# Nanobody design against 5-formyltetrahydrofolate cyclo-ligase

The target is 5-formyltetrahydrofolate cyclo-ligase from Alphaproteobacteria.

Target sequence: MGMNLQNISDKKKSLRKTAIQERELTSKYKRDKFATKLVNISHHYLSDGAIIAGYYPIKTELDIMPLMKHLSIVGHKILLPCITDSKILEFRDWDINKAILTQNIYAIPEPIEGQLLIPDYVYVPALLYDKNKYRLGYGGGFYDATIDYYRKNFSTKFIGVCYPANIKNNIYHEKHDQKVDFVIDLGKKYIID

Starting nanobody, numbered sequentially along the chain: QVQLVETGGGLVQAGGSLRLSCVASGGTFSRYNMGWFRQAPGKERDFVAGILASNDVPYYQDSVKGRFTISRDNAKNTVYLQMNSLKPEDTAVYYCKAFSLPRRPGEPPINVWGRGTLVTVSS

Every structure and effect described here is a computational prediction, and none has been confirmed by experiment.

## 1. Leu52→Phe

Problem: What does Leu52→Phe, in CDR2, do to the starting nanobody?

Solution: The mutation is predicted to be strongly deleterious. Leu52 rests against the target's Ile118 and Phe154, whereas the Phe variant cannot be placed reliably on the target. Both side chains are hydrophobic, so the difficulty may be fitting a larger, rigid ring. The starting sequence remains the working design.

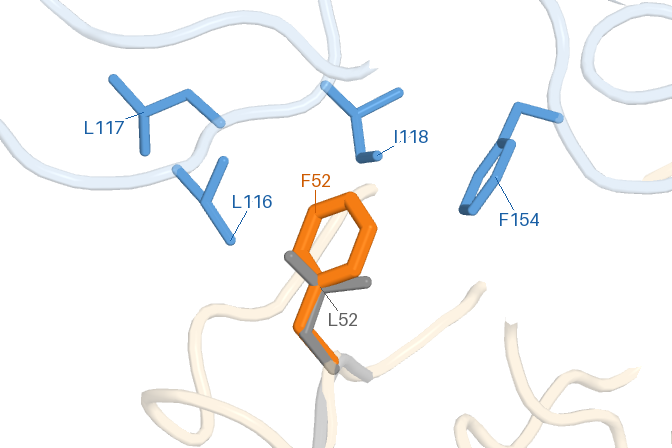
Leu52→Phe overlaid on the earlier pose near target Leu116, Leu117, Ile118 and Phe154, with the old side chain gray, the new one orange and target residues blue. Here and below, any dashes link polar atoms that lie close in one sampled model; the text follows the consensus of the predictions, so the two can differ.

## 2. Tyr59→Lys

Problem: How does the nanobody respond to Tyr59→Lys in CDR2?

Solution: This variant is expected to be a stronger binder. Tyr59 lies against the target's Leu117 and Ile118 and hydrogen-bonds to the Ile118 backbone. Lysine keeps both interactions with Ile118 and adds a salt bridge to target Asp120. The charge pair probably outweighs the loss of the Leu117 contact and of the packing between binder Leu52 and target Phe154. Lys59 enters the working design.

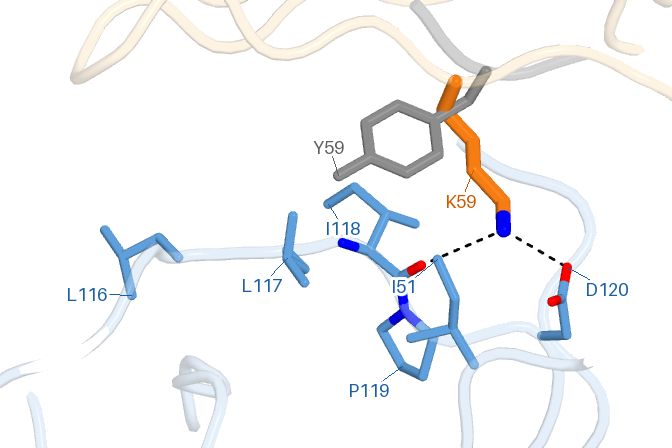
Tyr59→Lys with target Leu117, Ile118 and Asp120.

## 3. Asn33→Arg

Problem: What follows from Asn33→Arg in CDR1?

Solution: A much weaker binder is expected. Asn33 hydrogen-bonds to the target's Tyr149, but with arginine no dependable complex emerges. Arginine can also donate hydrogen bonds, yet its length and charge may be ill suited to a site served by a short, neutral amide.

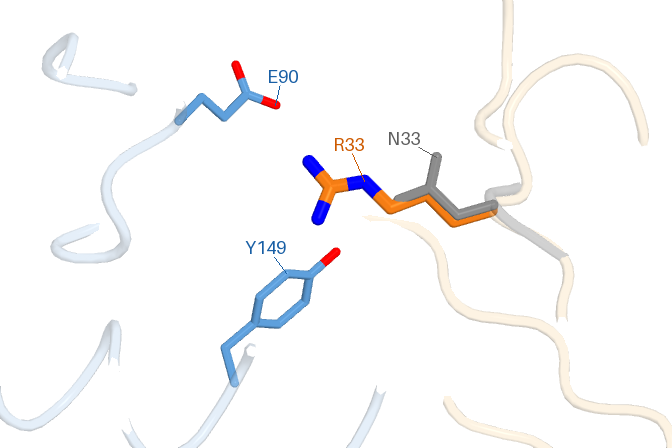
Asn33→Arg overlaid on the earlier pose, with target Glu90 and Tyr149.

## 4. Lys59→Trp

Problem: How does Lys59→Trp, in CDR2, compare with the working design?

Solution: It is predicted to be highly deleterious. Lys59 engages the target's Ile118 and Asp120, while the Trp variant's binding mode is uncertain. An indole cannot form the salt bridge, and its bulk may be a further burden.

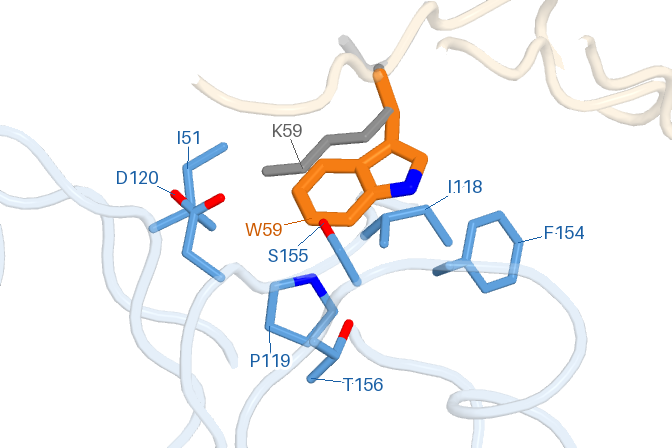
Lys59→Trp with target Ile118, Asp120 and Phe154.

## 5. Pro102→Asn

Problem: What is the effect of Pro102→Asn in CDR3?

Solution: The variant is expected to bind far more weakly. Pro102 sits against the target's Ser86, and with asparagine the nanobody finds no convincing position. Proline restricts the backbone, so replacing it may loosen a loop shape that the interface depends on.

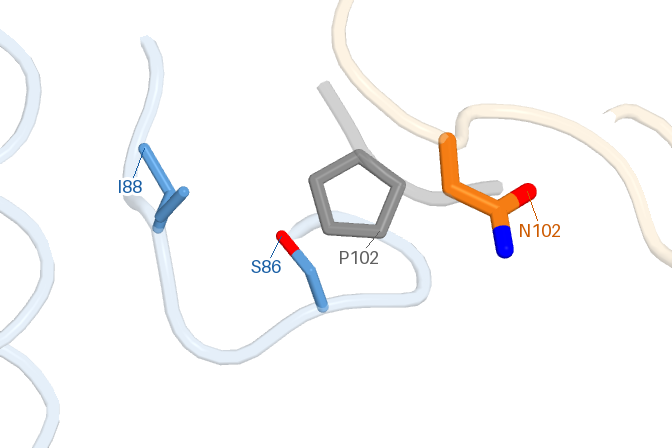
Pro102→Asn with target Ser86 and Ile88.

## 6. Pro102→Phe

Problem: What happens with Pro102→Phe at the same CDR3 position?

Solution: This mutation is also predicted to be severely deleterious. Proline's contact with target Ser86 gives way to a complex too uncertain to interpret. Since a polar amide and a hydrophobic ring both fare badly, proline's shape seems more important than polarity here.

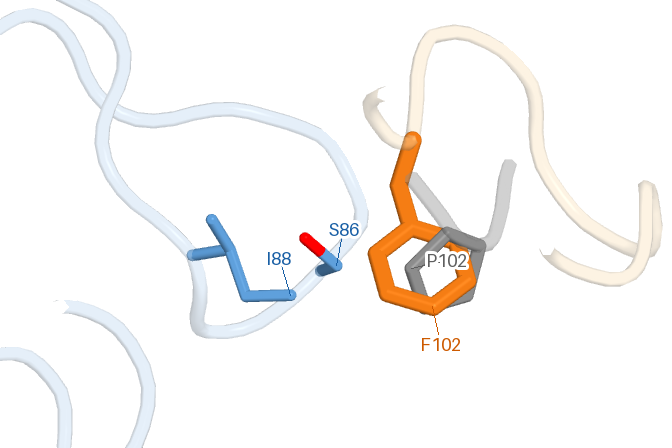
Pro102→Phe with target Ser86 and Ile88.

## 7. Phe99→Leu

Problem: How does Phe99→Leu, in CDR3, affect the design?

Solution: The prediction is a much weaker binder. Phe99 nestles against the target's Tyr149, Asn153 and Phe154, whereas the Leu variant has no well-defined placement. Leucine preserves hydrophobicity but lacks the flat aromatic face that probably suits these target rings.

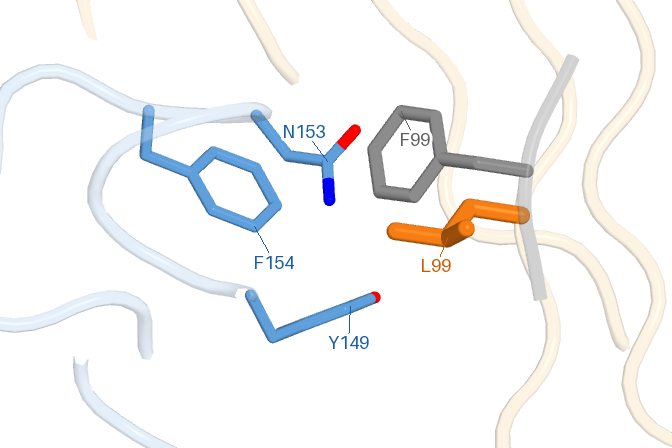
Phe99→Leu with target Tyr149, Asn153 and Phe154.

## 8. Val57→Arg

Problem: What comes of Val57→Arg in CDR2?

Solution: A strongly deleterious effect is predicted. In the working design, Val57 contacts the target's Gln115 and Leu117. The Arg variant yields no trustworthy arrangement, perhaps because a long, charged side chain is a poor substitute for a compact nonpolar one beside leucine.

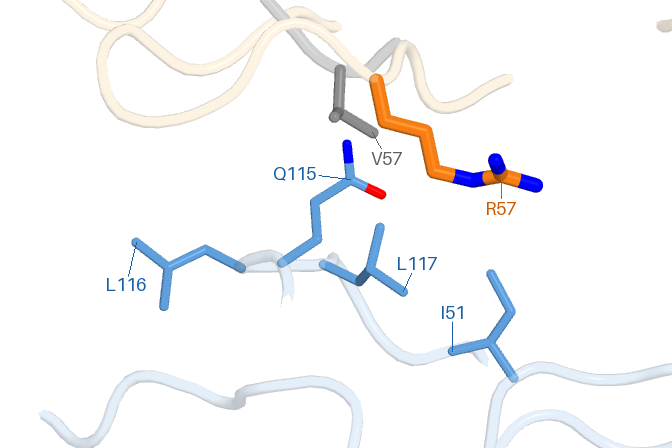
Val57→Arg overlaid on the earlier pose, with target Gln115 and Leu117.

## 9. Leu101→Pro

Problem: What does Leu101→Pro do in CDR3?

Solution: The mutation is predicted to be beneficial. Leu101 reaches the target's Ile88, Glu90 and Tyr149, while proline retains only Tyr149, so the contacts do not explain the gain. One possibility is that a proline next to binder Pro102 stiffens the loop in a useful conformation. The working design now carries Lys59 and Pro101.

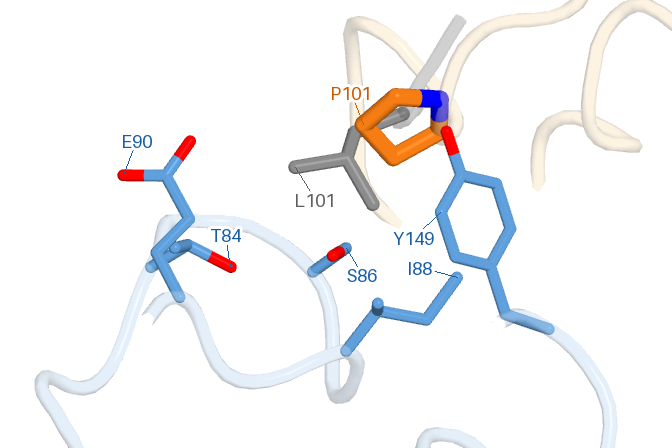
Leu101→Pro with target Ile88, Glu90 and Tyr149.

## 10. Lys59→Leu

Problem: How does the design fare with Lys59→Leu in CDR2?

Solution: It is expected to be a far weaker binder. Leucine keeps the packing against target Ile118 and reaches Phe154, but loses the hydrogen bond to the Ile118 backbone and the salt bridge to Asp120. Added hydrophobic contact apparently cannot replace these polar links. Tyrosine, tryptophan and leucine all lack the positive charge, and all trail lysine.

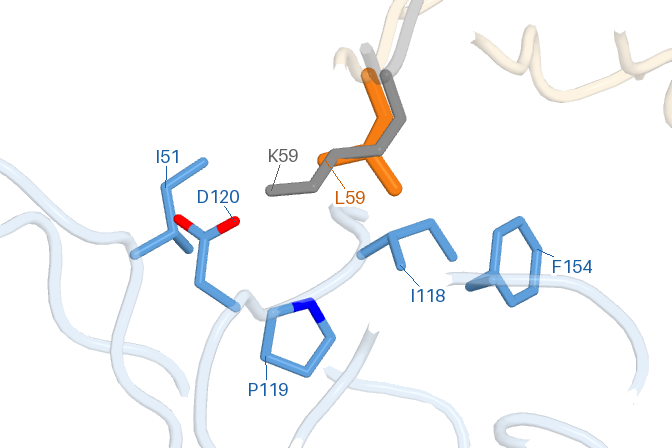
Lys59→Leu with target Ile118, Asp120 and Phe154.

## 11. Val57→Leu + Pro102→Ser

Problem: What results from combining Val57→Leu in CDR2 with Pro102→Ser in CDR3?

Solution: Together they are predicted to be strongly deleterious. Leu57 stays against the target's Leu117 but loses valine's contact with Gln115. Ser102 only grazes target Ser86, where proline made firmer contact. Both sites give something up, and this variant alone cannot apportion the damage.

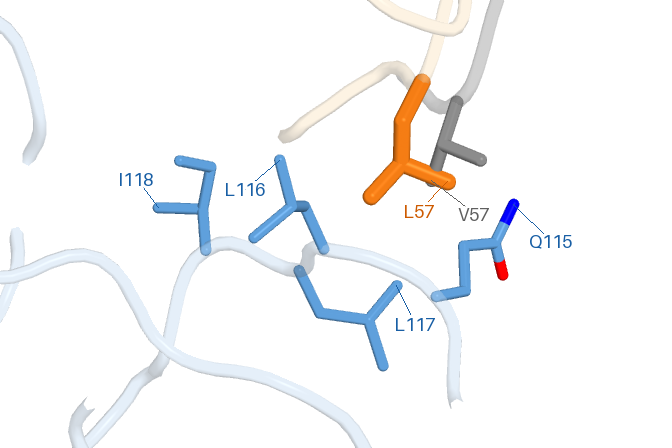
Val57→Leu with target Gln115 and Leu117.

## 12. Asn33→Asp + Leu52→Ile

Problem: What is the joint effect of Asn33→Asp in CDR1 and Leu52→Ile in CDR2?

Solution: The pair is expected to give a much weaker binder. In the working design, Asn33 hydrogen-bonds to target Tyr149 and Leu52 leans on target Ile118, but the variant cannot be positioned with any certainty. Both mutations preserve size, although one adds a negative charge and the other moves a branch closer to the backbone. Either or both could be responsible.

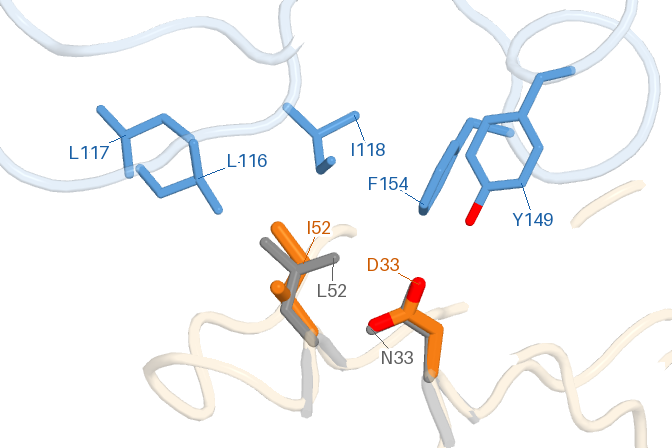
Asn33→Asp + Leu52→Ile overlaid on the earlier pose, with target Ile118, Tyr149 and Phe154.

## 13. Phe99→Trp

Problem: How does Phe99→Trp, in CDR3, change the prediction?

Solution: The mutation is predicted to be highly deleterious. Tryptophan retains phenylalanine's packing against the target's Tyr149, Asn153 and Phe154, and even adds a hydrogen bond to Tyr149. These contacts do not account for the loss, though the larger ring may fit less comfortably. Aromatic character alone does not appear sufficient.

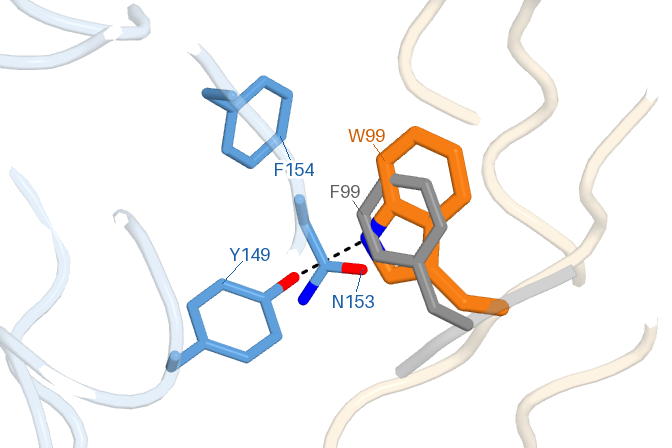
Phe99→Trp with target Tyr149, Asn153 and Phe154.

## 14. Phe99→Ser

Problem: What happens with Phe99→Ser in the same loop?

Solution: A weaker binder is expected, though the drop is smaller than with leucine or tryptophan. Serine hydrogen-bonds to the target's Tyr149 and Asn153 and still lies against Tyr149, but the packing with Asn153 and Phe154 disappears. The nanobody shifts, and its Lys59 loses the hydrogen bond to the backbone of target Ile118. The new polar bonds may partly compensate for the missing ring.

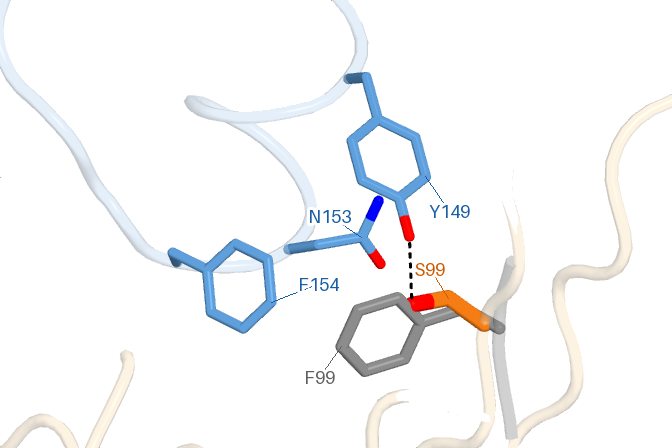
Phe99→Ser with target Tyr149, Asn153 and Phe154.

## 15. Asn33→Phe

Problem: What does Asn33→Phe, in CDR1, mean for the design?

Solution: It is predicted to be severely deleterious, and the complex becomes unreliable. A phenyl side chain cannot reproduce asparagine's hydrogen bond to target Tyr149. Together with the arginine result, this suggests that the site prefers a small polar residue.

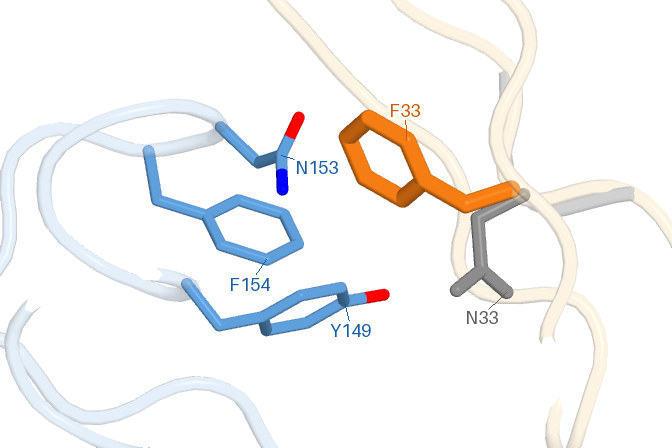
Asn33→Phe overlaid on the earlier pose, with target Tyr149, Asn153 and Phe154.

## 16. Val57→Thr

Problem: How does Val57→Thr, in CDR2, compare with the working design?

Solution: This variant is expected to be a weaker binder. Threonine maintains the contact with target Leu117 and trades valine's packing against Gln115 for a hydrogen bond. The two side chains have similar shapes, so the cost may come from partly burying a hydroxyl where a methyl group sat. That similarity may also be why the penalty is milder than with arginine.

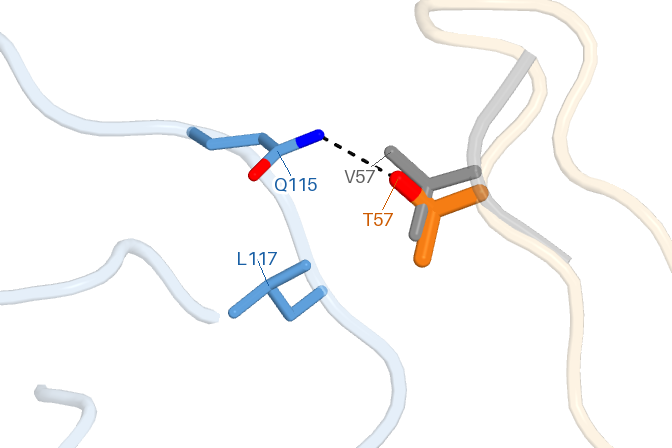
Val57→Thr with target Gln115 and Leu117.

## 17. Pro102→Ser

Problem: What does Pro102→Ser, in CDR3, do on its own?

Solution: A strongly deleterious effect is predicted. The contact with target Ser86 becomes marginal, and a new salt bridge between binder Arg103 and target Glu90 does not make up for the change. This mutation could therefore explain the loss in variant 11, leaving the effect of Val57→Leu unresolved. As with asparagine and phenylalanine, the missing proline ring is the likely cause.

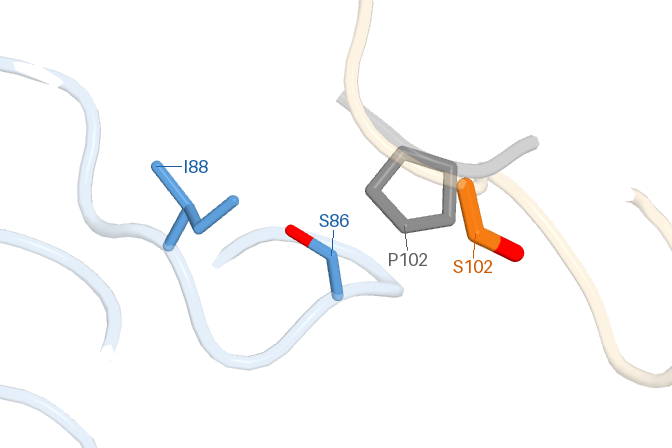
Pro102→Ser with target Ser86 and Ile88.

## 18. Ser54→Val + Asn111→Asp

Problem: What follows from Ser54→Val in CDR2 together with Asn111→Asp in CDR3?

Solution: The combination is predicted to be beneficial. Val54 only brushes the target's Leu116, as serine did. Asn111 has no consistent target contact, while Asp111 comes just within reach of target Lys152. A nonpolar group near leucine and a negative charge near lysine are both plausible advantages, but such faint contacts explain little, and neither mutation is tested alone. Both join the working design.

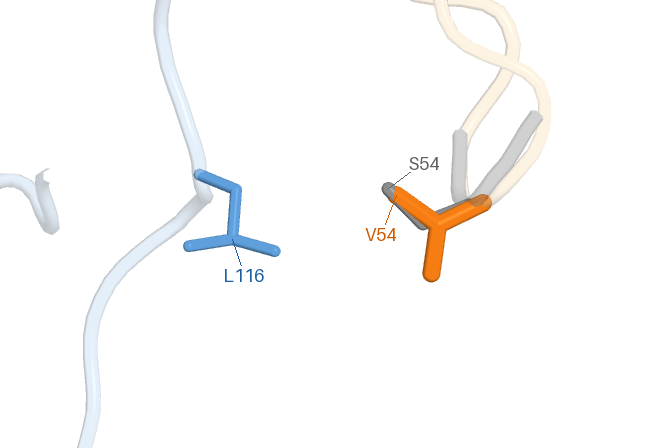
Ser54→Val with target Leu116.

## The final design

The best design overall carries Ser54→Val + Tyr59→Lys + Leu101→Pro + Asn111→Asp. It is expected to be a much stronger binder than the starting nanobody, and its interface is modelled with confidence.

Final sequence: QVQLVETGGGLVQAGGSLRLSCVASGGTFSRYNMGWFRQAPGKERDFVAGILAVNDVPKYQDSVKGRFTISRDNAKNTVYLQMNSLKPEDTAVYYCKAFSPPRRPGEPPIDVWGRGTLVTVSS

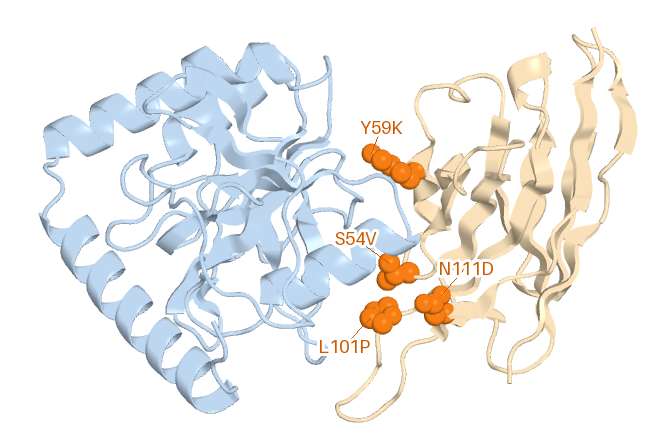
The whole final complex, with the target pale blue, the binder pale orange and the side chains that differ from the start as orange spheres.

## What this target wants from a binder

Along the target's loop from Gln115 to Asp120, the predictions favor nonpolar CDR2 side chains of modest size beside a positive charge. Binder Val57 meets Gln115 and Leu117, binder Leu52 meets Ile118, and binder Lys59 links the Ile118 backbone to a salt bridge with Asp120.

Around the target's Tyr149, Asn153 and Phe154, they favor phenylalanine at binder position 99, with the small, neutral Asn33 hydrogen-bonding to Tyr149. Prolines are preferred at binder positions 101 and 102, against target Tyr149 and Ser86 respectively. At the edge of the interface, the binder's Val54 and Asp111 are supported only as a pair.

Other binder residues contribute but are never varied. Asn55 hydrogen-bonds to the backbone of target Leu116, and Lys97 to target Asn153 and the Lys152 backbone. In the framework, Phe37 and Phe47 both contact target Asn153, with Phe47 extending to Phe154 and Ser155.

The predictions argue against bulkier side chains at binder positions 33 and 52, arginine or threonine at 57, removing the charge at 59, and replacing Phe99 or Pro102. An extra hydrogen bond or salt bridge is no guarantee of improvement, and the favored designs preserve the existing fit at these positions.